# A nanobody against a ferric uptake regulator

The nanobody covered a largely helical surface on a ferric uptake regulator family protein from Bacillota. Tyrosine and leucine side chains there were flanked by charged and polar groups, with strands and a loop at one edge. All structures were models, and each mutation's effect on binding was computed rather than measured.

Target sequence: MQARRTSKKRSAIYEALCNTTAHPSAEQIYTQLKPEIPDLSLGTVYRNLNVLMQDGLIITVGHVNGEERYDANTSDHSHFVCTKCGRVDDVFLDLSIDKRYPNVEELTGGTVKGHSLSYFGLCKNCCE

Starting nanobody: QVQLQESGGGLVQAGGSLRLSCVASGRPISSIANVWFRQAPGKERKFVAAIDGEDTDYAESVKGRFTISRDNAKNTVHLQMNSLKPEDTAVYYCHSFDESENESYWGKGTQVTVSS

Folding the sequences together gives this model.
């Protein structure tokens, strides 16, 4: 019984992320889904976001104004973060992976499995 | 307006126990969701446990060892931490989310250090 509810709730959380480019926080996802899933708790949202990240279905953008933000687009891309209002935009750079990781494996002796790149500034609405 | 104050942190040996408290003011804790987070040095803030109404949820790494509860008469949320491990070393933050105002509130944090 509990596992079936968690699976339905996890699917709803994933669908909410797939249907937006707003890069919502856990609280924003919770507020959006609560009217349709009255027994949804904030703890359930956090737990399922962690499961979705572990499964490779979503990524984190990082903290924006003290809240972690999430993205269902797992392709190699970057983000622009407005430091005033917290808007997060996708940035799609056409760069080869070799240009991004020229010596990292040599310098560390490790195997690169990914990277993240964020730009910080003011969006056009916060630019005065 | 909700204000949150954590207490109960400290130094403990592995296998030991601590009980954290978070006293809320401004709103009854029975009317808002309450969450514990933790942040190890140089790491992201991570979910630990939540209580909302009668529902509780736990991060997998603490399930069975930690228990979240609340005392409505004292407007306080507790996190009972048993079988502590060095991996549990972090600053623990109390967080509340008020749905009616769509507002988040954070405490200042309390340090928990688990020595091996």
């Amino acid at each position: 019984m509990q596992a079936r509810r968690t699976s339905k709730k996890r699917s709803a959380i994933y669908e909410a992320l797939c249907n937006t480019t707003a890069h919502p926080s856990a609280e924003q996802i919770y507020t959006q889904l609560k009217p349709e899933i009255p027994d949804l708790s904030l703890g359930t949202v956090y737990r399922n976001l962690n499961v979705l990240m572990q499964d490779g279905l979503i990524i984190t953008v990082g903290h924006v104004n003290g809240e972690e933000r999430y993205d269902a687009n797992t392709s190699d891309h970057s983000h622009f973060v407005c430091t005033k209002c917290g808007r997060v935009d996708d940035v799609f750079l056409d760069l080869s992976i070799d240009k991004r990781y020229p010596n990292v494996e040599e310098l560390t002796g490790g195997t690169v499995k990914g990277h993240s790149l964020s730009y910080f500034g003011l969006c056009k609405n916060c630019c005065e | 307006q909700v204000q949150l104050q954590e207490s109960g942190g400290g130094l403990v040996q592995a296998g030991g126990s601590l009980r954290l408290s978070c006293v809320a003011s401004g709103r009854p804790i029975s009317s808002i969701a309450n969450v514990w987070f933790r942040q190890a040095p140089g790491k992201e803030r991570k979910f630990v446990a939540a209580i909302d109404g009668e529902d509780t949820d736990y991060a997998e790494s603490v399930k069975g060892r930690f228990t979240i509860s609340r005392d409505n008469a004292k407007n306080t949320v507790h996190l009972q931490m048993n079988s502590l491990k060095p991996e549990d070393t972090a600053v623990y933050y109390c967080h509340s989310f008020d749905e009616s105002e769509n507002e988040s509130y954070w405490g200042k944090g309390t340090q928990v250090t688990v020595s091996s």

Numbering runs sequentially along each chain, not by an antibody scheme, and all mutations were in the nanobody.

In the starting model, the nanobody's Val35, Phe37 and Phe47 lay against target Tyr46, and its Phe97 against target Glu27, Tyr30 and Leu42. From CDR2, Asp52 hydrogen-bonded to target Tyr30, while Asp57 bonded to target Thr44 and formed a salt bridge with Arg47. This was the first working design.

## 1. Asp55Val + Asn102Gly

These mutations left predicted binding about the same, and neither was kept. In CDR2, valine only grazed target Ser41, as aspartate had. In CDR3, glycine gave up a faint contact with target Thr31. Both positions were peripheral, which probably explains why little changed.

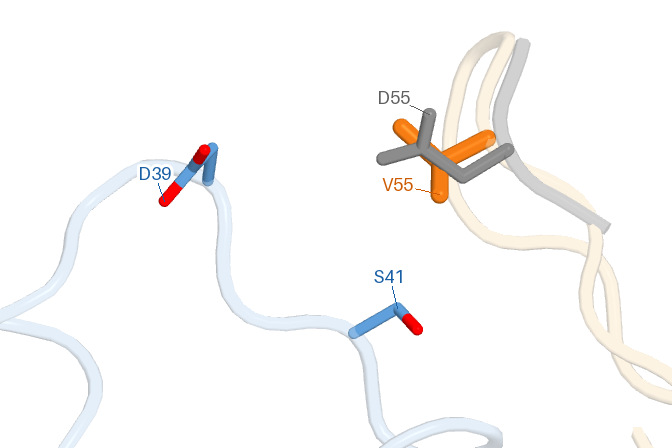
Asp55Val near target Asp39 and Ser41, with the old side chain gray, the new one orange and target residues blue. These views use one predicted model apiece and draw its polar contacts as dashes; the description keeps to bonds found in a majority of the models.

## 2. Val35Met + Asp52Glu

The calculation favored this candidate, which became the working design. In CDR1, Met35 kept valine's contact with target Tyr46 and also reached Leu42. Glu52 retained the hydrogen bond to target Tyr30, added packing against Tyr30 and Ser41, and bonded to the Leu42 backbone. Greater reach plausibly helped, though neither mutation was tested alone.

Elsewhere, the nanobody's Glu44, Arg45 and Ser104 gained contacts with target His63, Gly66 and Glu27 respectively, while its Glu99 lost a hydrogen bond to Tyr30.

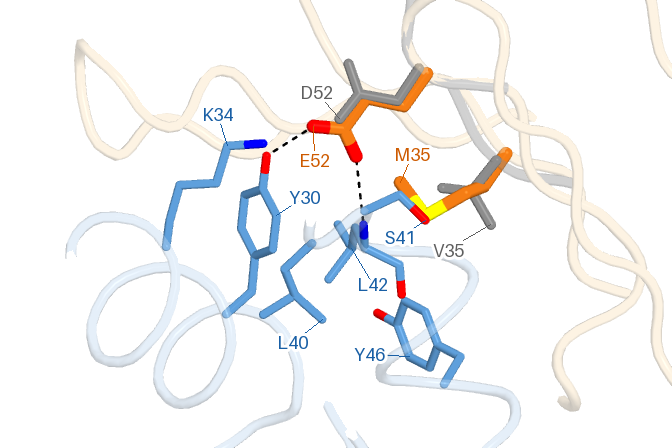
Val35Met and Asp52Glu with target Tyr30, Ser41, Leu42 and Tyr46.

## 3. Asp57His + Ser104Asn

This pair was predicted to weaken binding sharply and was dropped. Asp57 had hydrogen-bonded to target Ser41 and Thr44 and paired with Arg47, while Ser104 in CDR3 had bonded to target Glu27. The candidate could not be placed reliably, so its contacts were unknown. Histidine lacks the negative charge that suited Arg47, a likely cost.

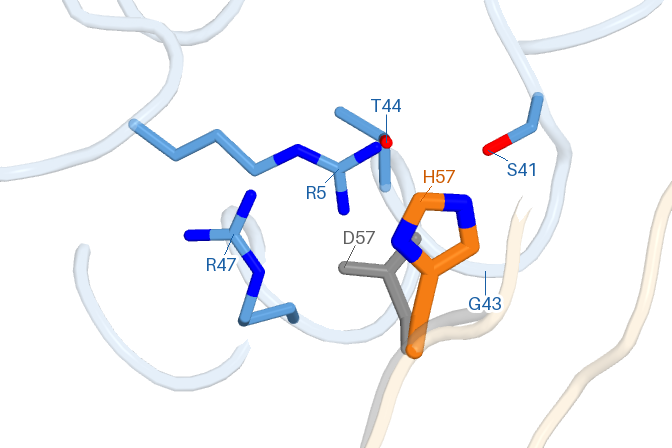
Asp57His laid onto the earlier pose, near target Ser41, Thr44 and Arg47.

## 4. Asp57Leu + Phe97Leu

The result was a far poorer predicted binder, and the working design stood. No dependable binding pose emerged. Leucine could supply neither Asp57's side-chain hydrogen bonds nor its charge. At CDR3 position 97, it also removed the flat ring that had rested on target Glu27, Tyr30 and Leu42. Either loss could have been responsible.

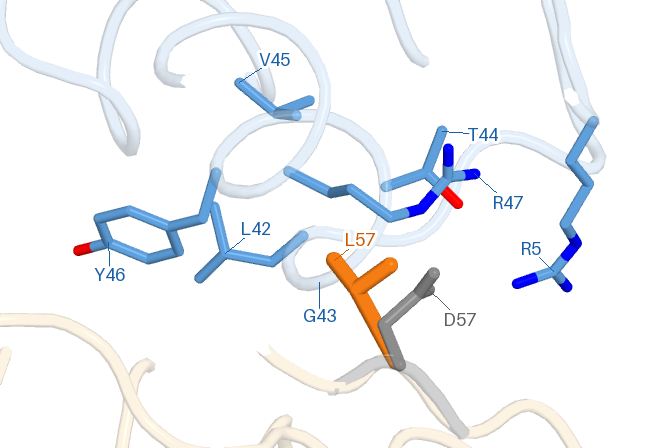
Asp57Leu superimposed on the earlier pose, beside target Gly43, Thr44 and Arg47.

## 5. Ala50Thr + Glu52Val

These CDR2 mutations were computed to be strongly unfavorable and were discarded. The model settled on no convincing complex. Valine is short and nonpolar, unable to reproduce Glu52's hydrogen bonds to target Tyr30 and the Leu42 backbone. Ala50 had sat lightly against target Gly43, where a branched threonine may have lacked room.

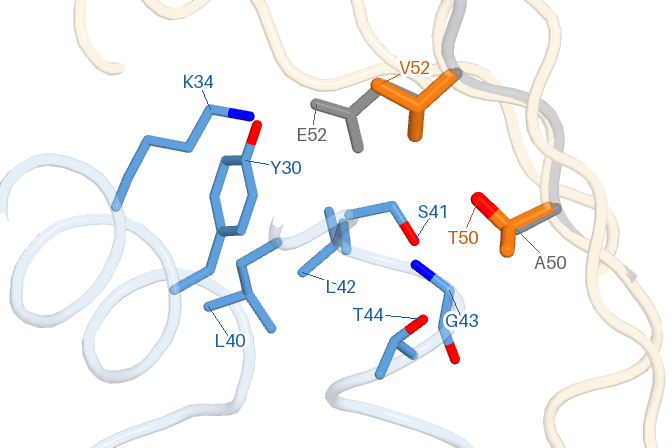
Ala50Thr and Glu52Val laid onto the earlier pose, near target Tyr30, Leu42 and Gly43.

## 6. Asp57Lys + Tyr58Gly

The calculation heavily disfavored this candidate, and it was set aside. Its placement was uncertain, but lysine would bring a positive charge toward target Arg47, where aspartate had made a salt bridge. Tyr58 had only brushed Arg47, although glycine there might also have loosened CDR2.

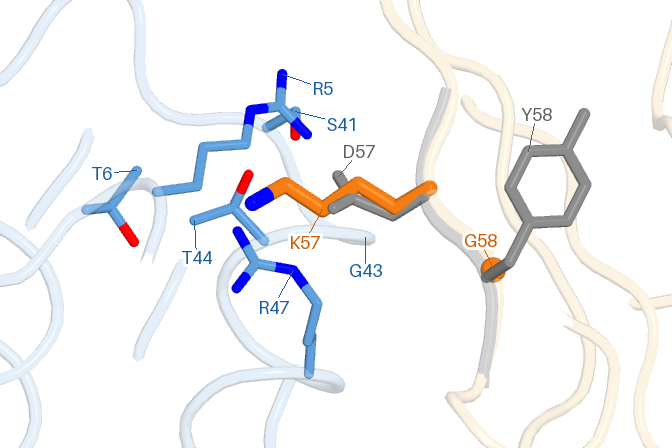
Asp57Lys and Tyr58Gly on the earlier pose, with target Arg5, Thr44 and Arg47.

## 7. Ser31Asp + Glu99Ala

This candidate was a better predicted binder and became the working design. Position 31 in CDR1 made no persistent target contact before or after. In CDR3, Glu99 had lain against target Tyr30, Thr31 and Lys34, whereas alanine touched only Tyr30.

The nanobody's Glu44 was no longer close to target Glu68, possibly easing repulsion, but its Arg45 and Asp57 lost hydrogen bonds to target Gly66 and Ser41 respectively. The contacts did not clearly explain the gain.

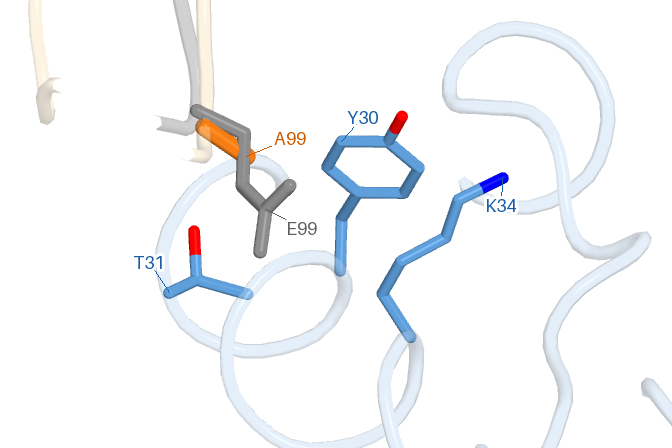
Glu99Ala beside target Tyr30, Thr31 and Lys34.

## 8. Asp55Tyr + Phe97Arg

Predicted binding weakened greatly with these mutations, and both were rejected. No trustworthy pose was found. Arginine might have complemented target Glu27, but it replaced a hydrophobic ring against Tyr30 and Leu42 with a flexible, charged chain. Tyrosine also added bulk where Asp55 had rested on target Ser41, so the cause remained ambiguous.

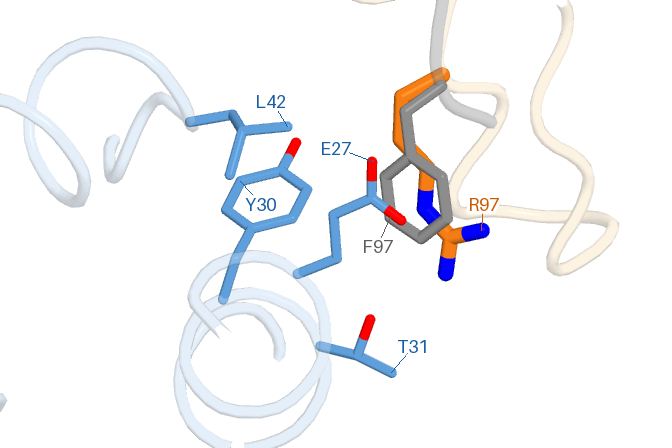
Phe97Arg laid onto the earlier pose, among target Glu27, Tyr30 and Leu42.

## 9. Glu52Asp + Asp57Ser

This combination was computed to be very unfavorable and was not adopted. It lacked a reliable pose. Glu52 by now also formed a salt bridge with target Lys34, which a shorter aspartate might miss. However, Asp52 had been compatible with the starting complex, so suspicion fell more on Ser57, which could hydrogen-bond but offered no charge to target Arg47.

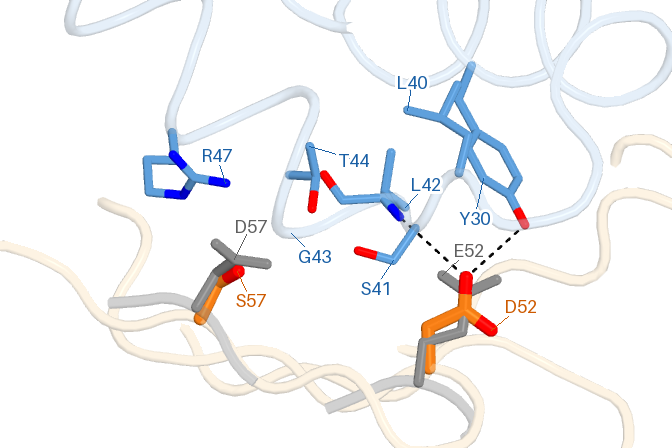
Glu52Asp and Asp57Ser with target Tyr30, Leu42, Thr44 and Arg47.

## 10. Met35Leu + Glu52Arg

The calculation strongly disfavored the pair, leaving the working design unchanged. The complex could not be modelled with confidence. Leucine preserved the hydrophobic character of Met35, which had contacted target Leu42 and Tyr46. Arginine seemed the likelier problem, since it reversed the charge facing target Lys34 and removed Glu52's hydrogen-bond acceptors.

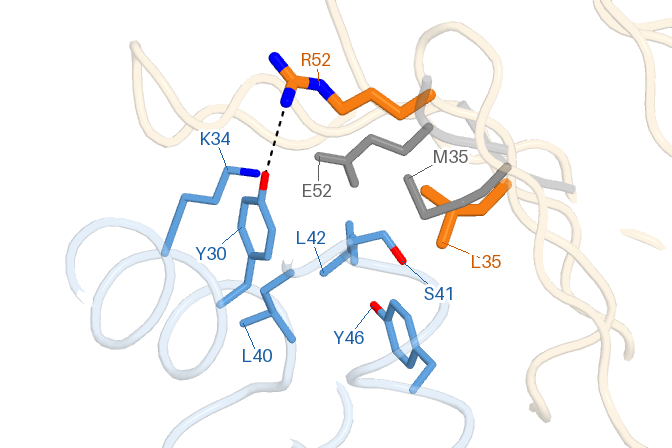
Met35Leu and Glu52Arg near target Tyr30, Lys34, Leu42 and Tyr46.

## 11. Ala50Thr + Ala99Tyr

A much poorer predicted binder resulted, and neither mutation went forward. Its position on the target was unresolved. Both mutations enlarged alanines, one near target Gly43 and the other against Tyr30, so crowding was plausible. Position 99 had previously accommodated glutamate, though a rigid aromatic ring may be harder to fit.

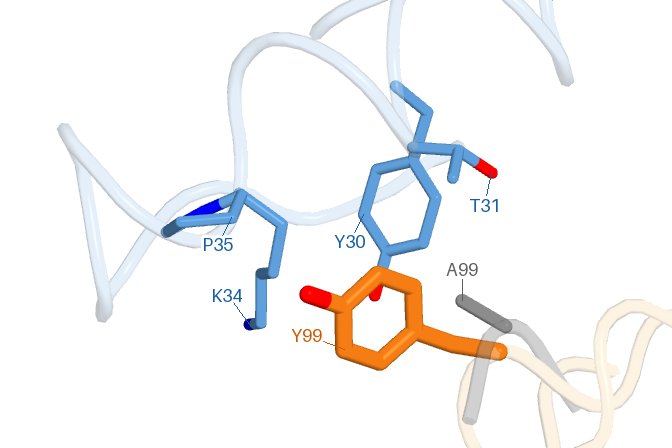
Ala99Tyr near target Tyr30, Thr31 and Lys34.

## 12. Ala33Phe + Ala50Ser

These mutations were predicted to weaken binding substantially and were abandoned. The model gave no secure pose. Ala33 in CDR1 had nestled against target Leu42, where phenylalanine may have been too large. Serine, like threonine before it, put a hydroxyl near target Gly43, but the effect of position 50 was never isolated.

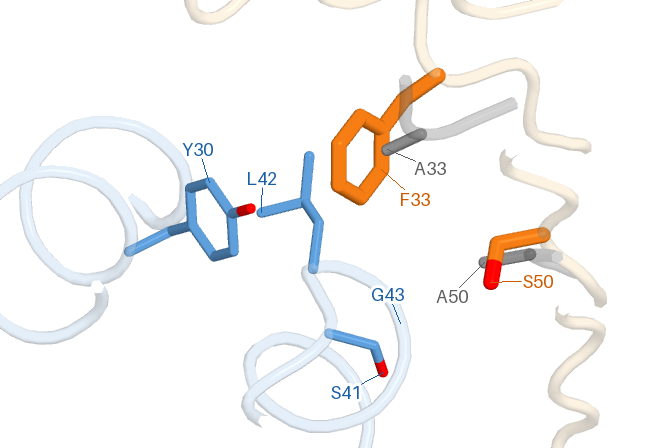
Ala33Phe and Ala50Ser with target Tyr30, Leu42 and Gly43.

## 13. Ala33Pro + Met35Ala

This pair was computed to be favorable and became the working design. Pro33 kept the contact with target Leu42 and extended it to Tyr30. Ala35 lost methionine's contact with Leu42 and only skimmed target Tyr46. The nanobody's Asp57 regained its hydrogen bond to target Ser41, while its Ala99 left Tyr30.

Proline's compact ring may have filled the space well and stiffened CDR1, although the two mutations could not be separated. A long side chain at position 35 was evidently dispensable in this setting.

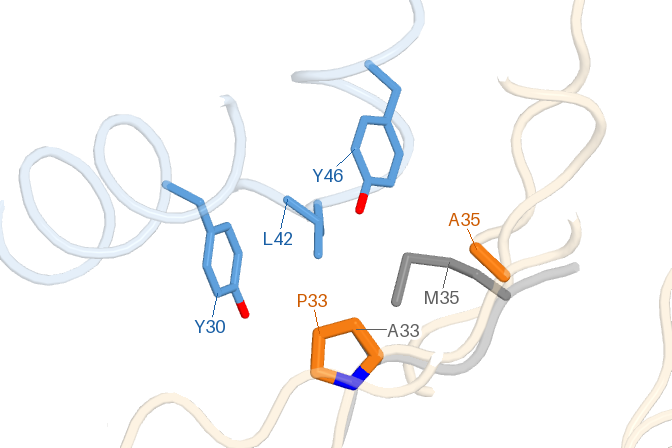
Ala33Pro and Met35Ala beside target Tyr30, Leu42 and Tyr46.

## 14. Glu52Phe + Ser104Lys

The candidate was sharply disfavored by the calculation and was not retained. No credible pose was obtained. Phenylalanine could not replace Glu52's bonds to target Tyr30, Lys34 and the Leu42 backbone. Ser104 had been in slight contact with target Glu27 and Glu67, and any attraction between those acids and lysine did not rescue the pair.

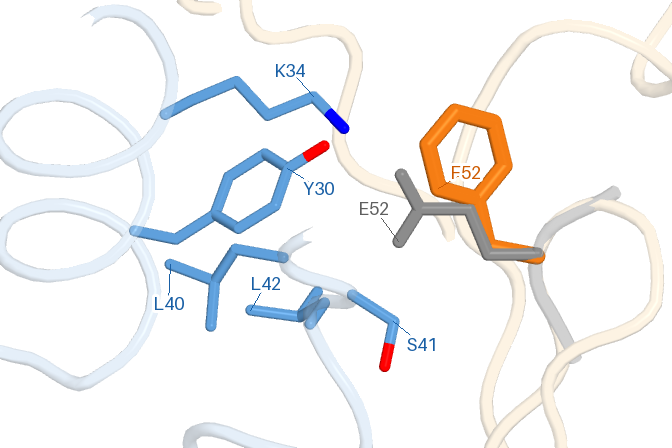
Glu52Phe near target Tyr30, Lys34 and Leu42.

## 15. Asp55Val + Asp57Glu

These mutations were computed to be roughly neutral, so the working design stayed. Val55 rested on target Ser41 as aspartate had. Glu57 preserved the salt bridge to target Arg47 and a hydrogen bond to Thr44, while losing those to Ser41 and the Thr44 backbone. It was the only replacement tolerated at position 57, suggesting that charge mattered more than exact length.

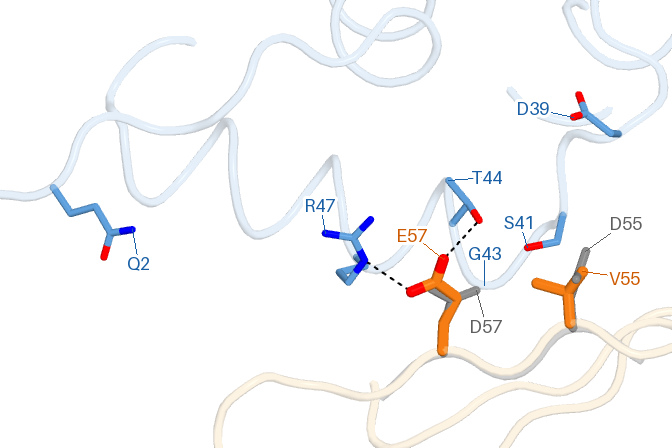
Asp55Val and Asp57Glu with target Ser41, Thr44 and Arg47.

## The resulting design

Candidate 13 was the best overall, carrying Ser31Asp + Ala33Pro + Val35Ala + Asp52Glu + Glu99Ala relative to the start. It was a far better predicted binder than the starting nanobody, and its interface was modelled with moderate confidence.

Final nanobody: QVQLQESGGGLVQAGGSLRLSCVASGRPISDIPNAWFRQAPGKERKFVAAIEGEDTDYAESVKGRFTISRDNAKNTVHLQMNSLKPEDTAVYYCHSFDASENESYWGKGTQVTVSS

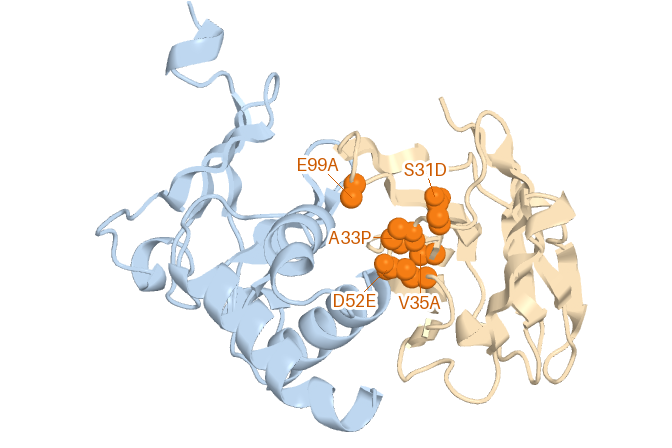
The final complex, with the target pale blue, the nanobody pale orange and side chains differing from the start shown as orange spheres.

## What the predictions favored on this surface

The predictions favored acidic side chains at nanobody positions 52 and 57. Glutamate at 52 reached target Tyr30, Lys34 and the Leu42 backbone, while aspartate or glutamate at 57 engaged target Thr44 and Arg47. Every candidate that removed either charge was computed to be far less favorable.

They also favored nonpolar packing on target Tyr30 and Leu42, supplied by a compact proline at nanobody position 33 and phenylalanine at 97. The nanobody's Phe37 and Phe47 covered target Tyr46, and its His95 hydrogen-bonded to target Glu27 and Tyr46, though none of these was varied. Alanine sufficed at positions 35 and 99, while 55 and 102 tolerated some change.

Since mutations always came in pairs, the cautions remain inferences. The predictions argued most consistently against neutral or positive side chains at 52 and 57. More tentatively, they disfavored replacing Phe97, enlarging Ala50, or placing large aromatic rings at 33 or 99.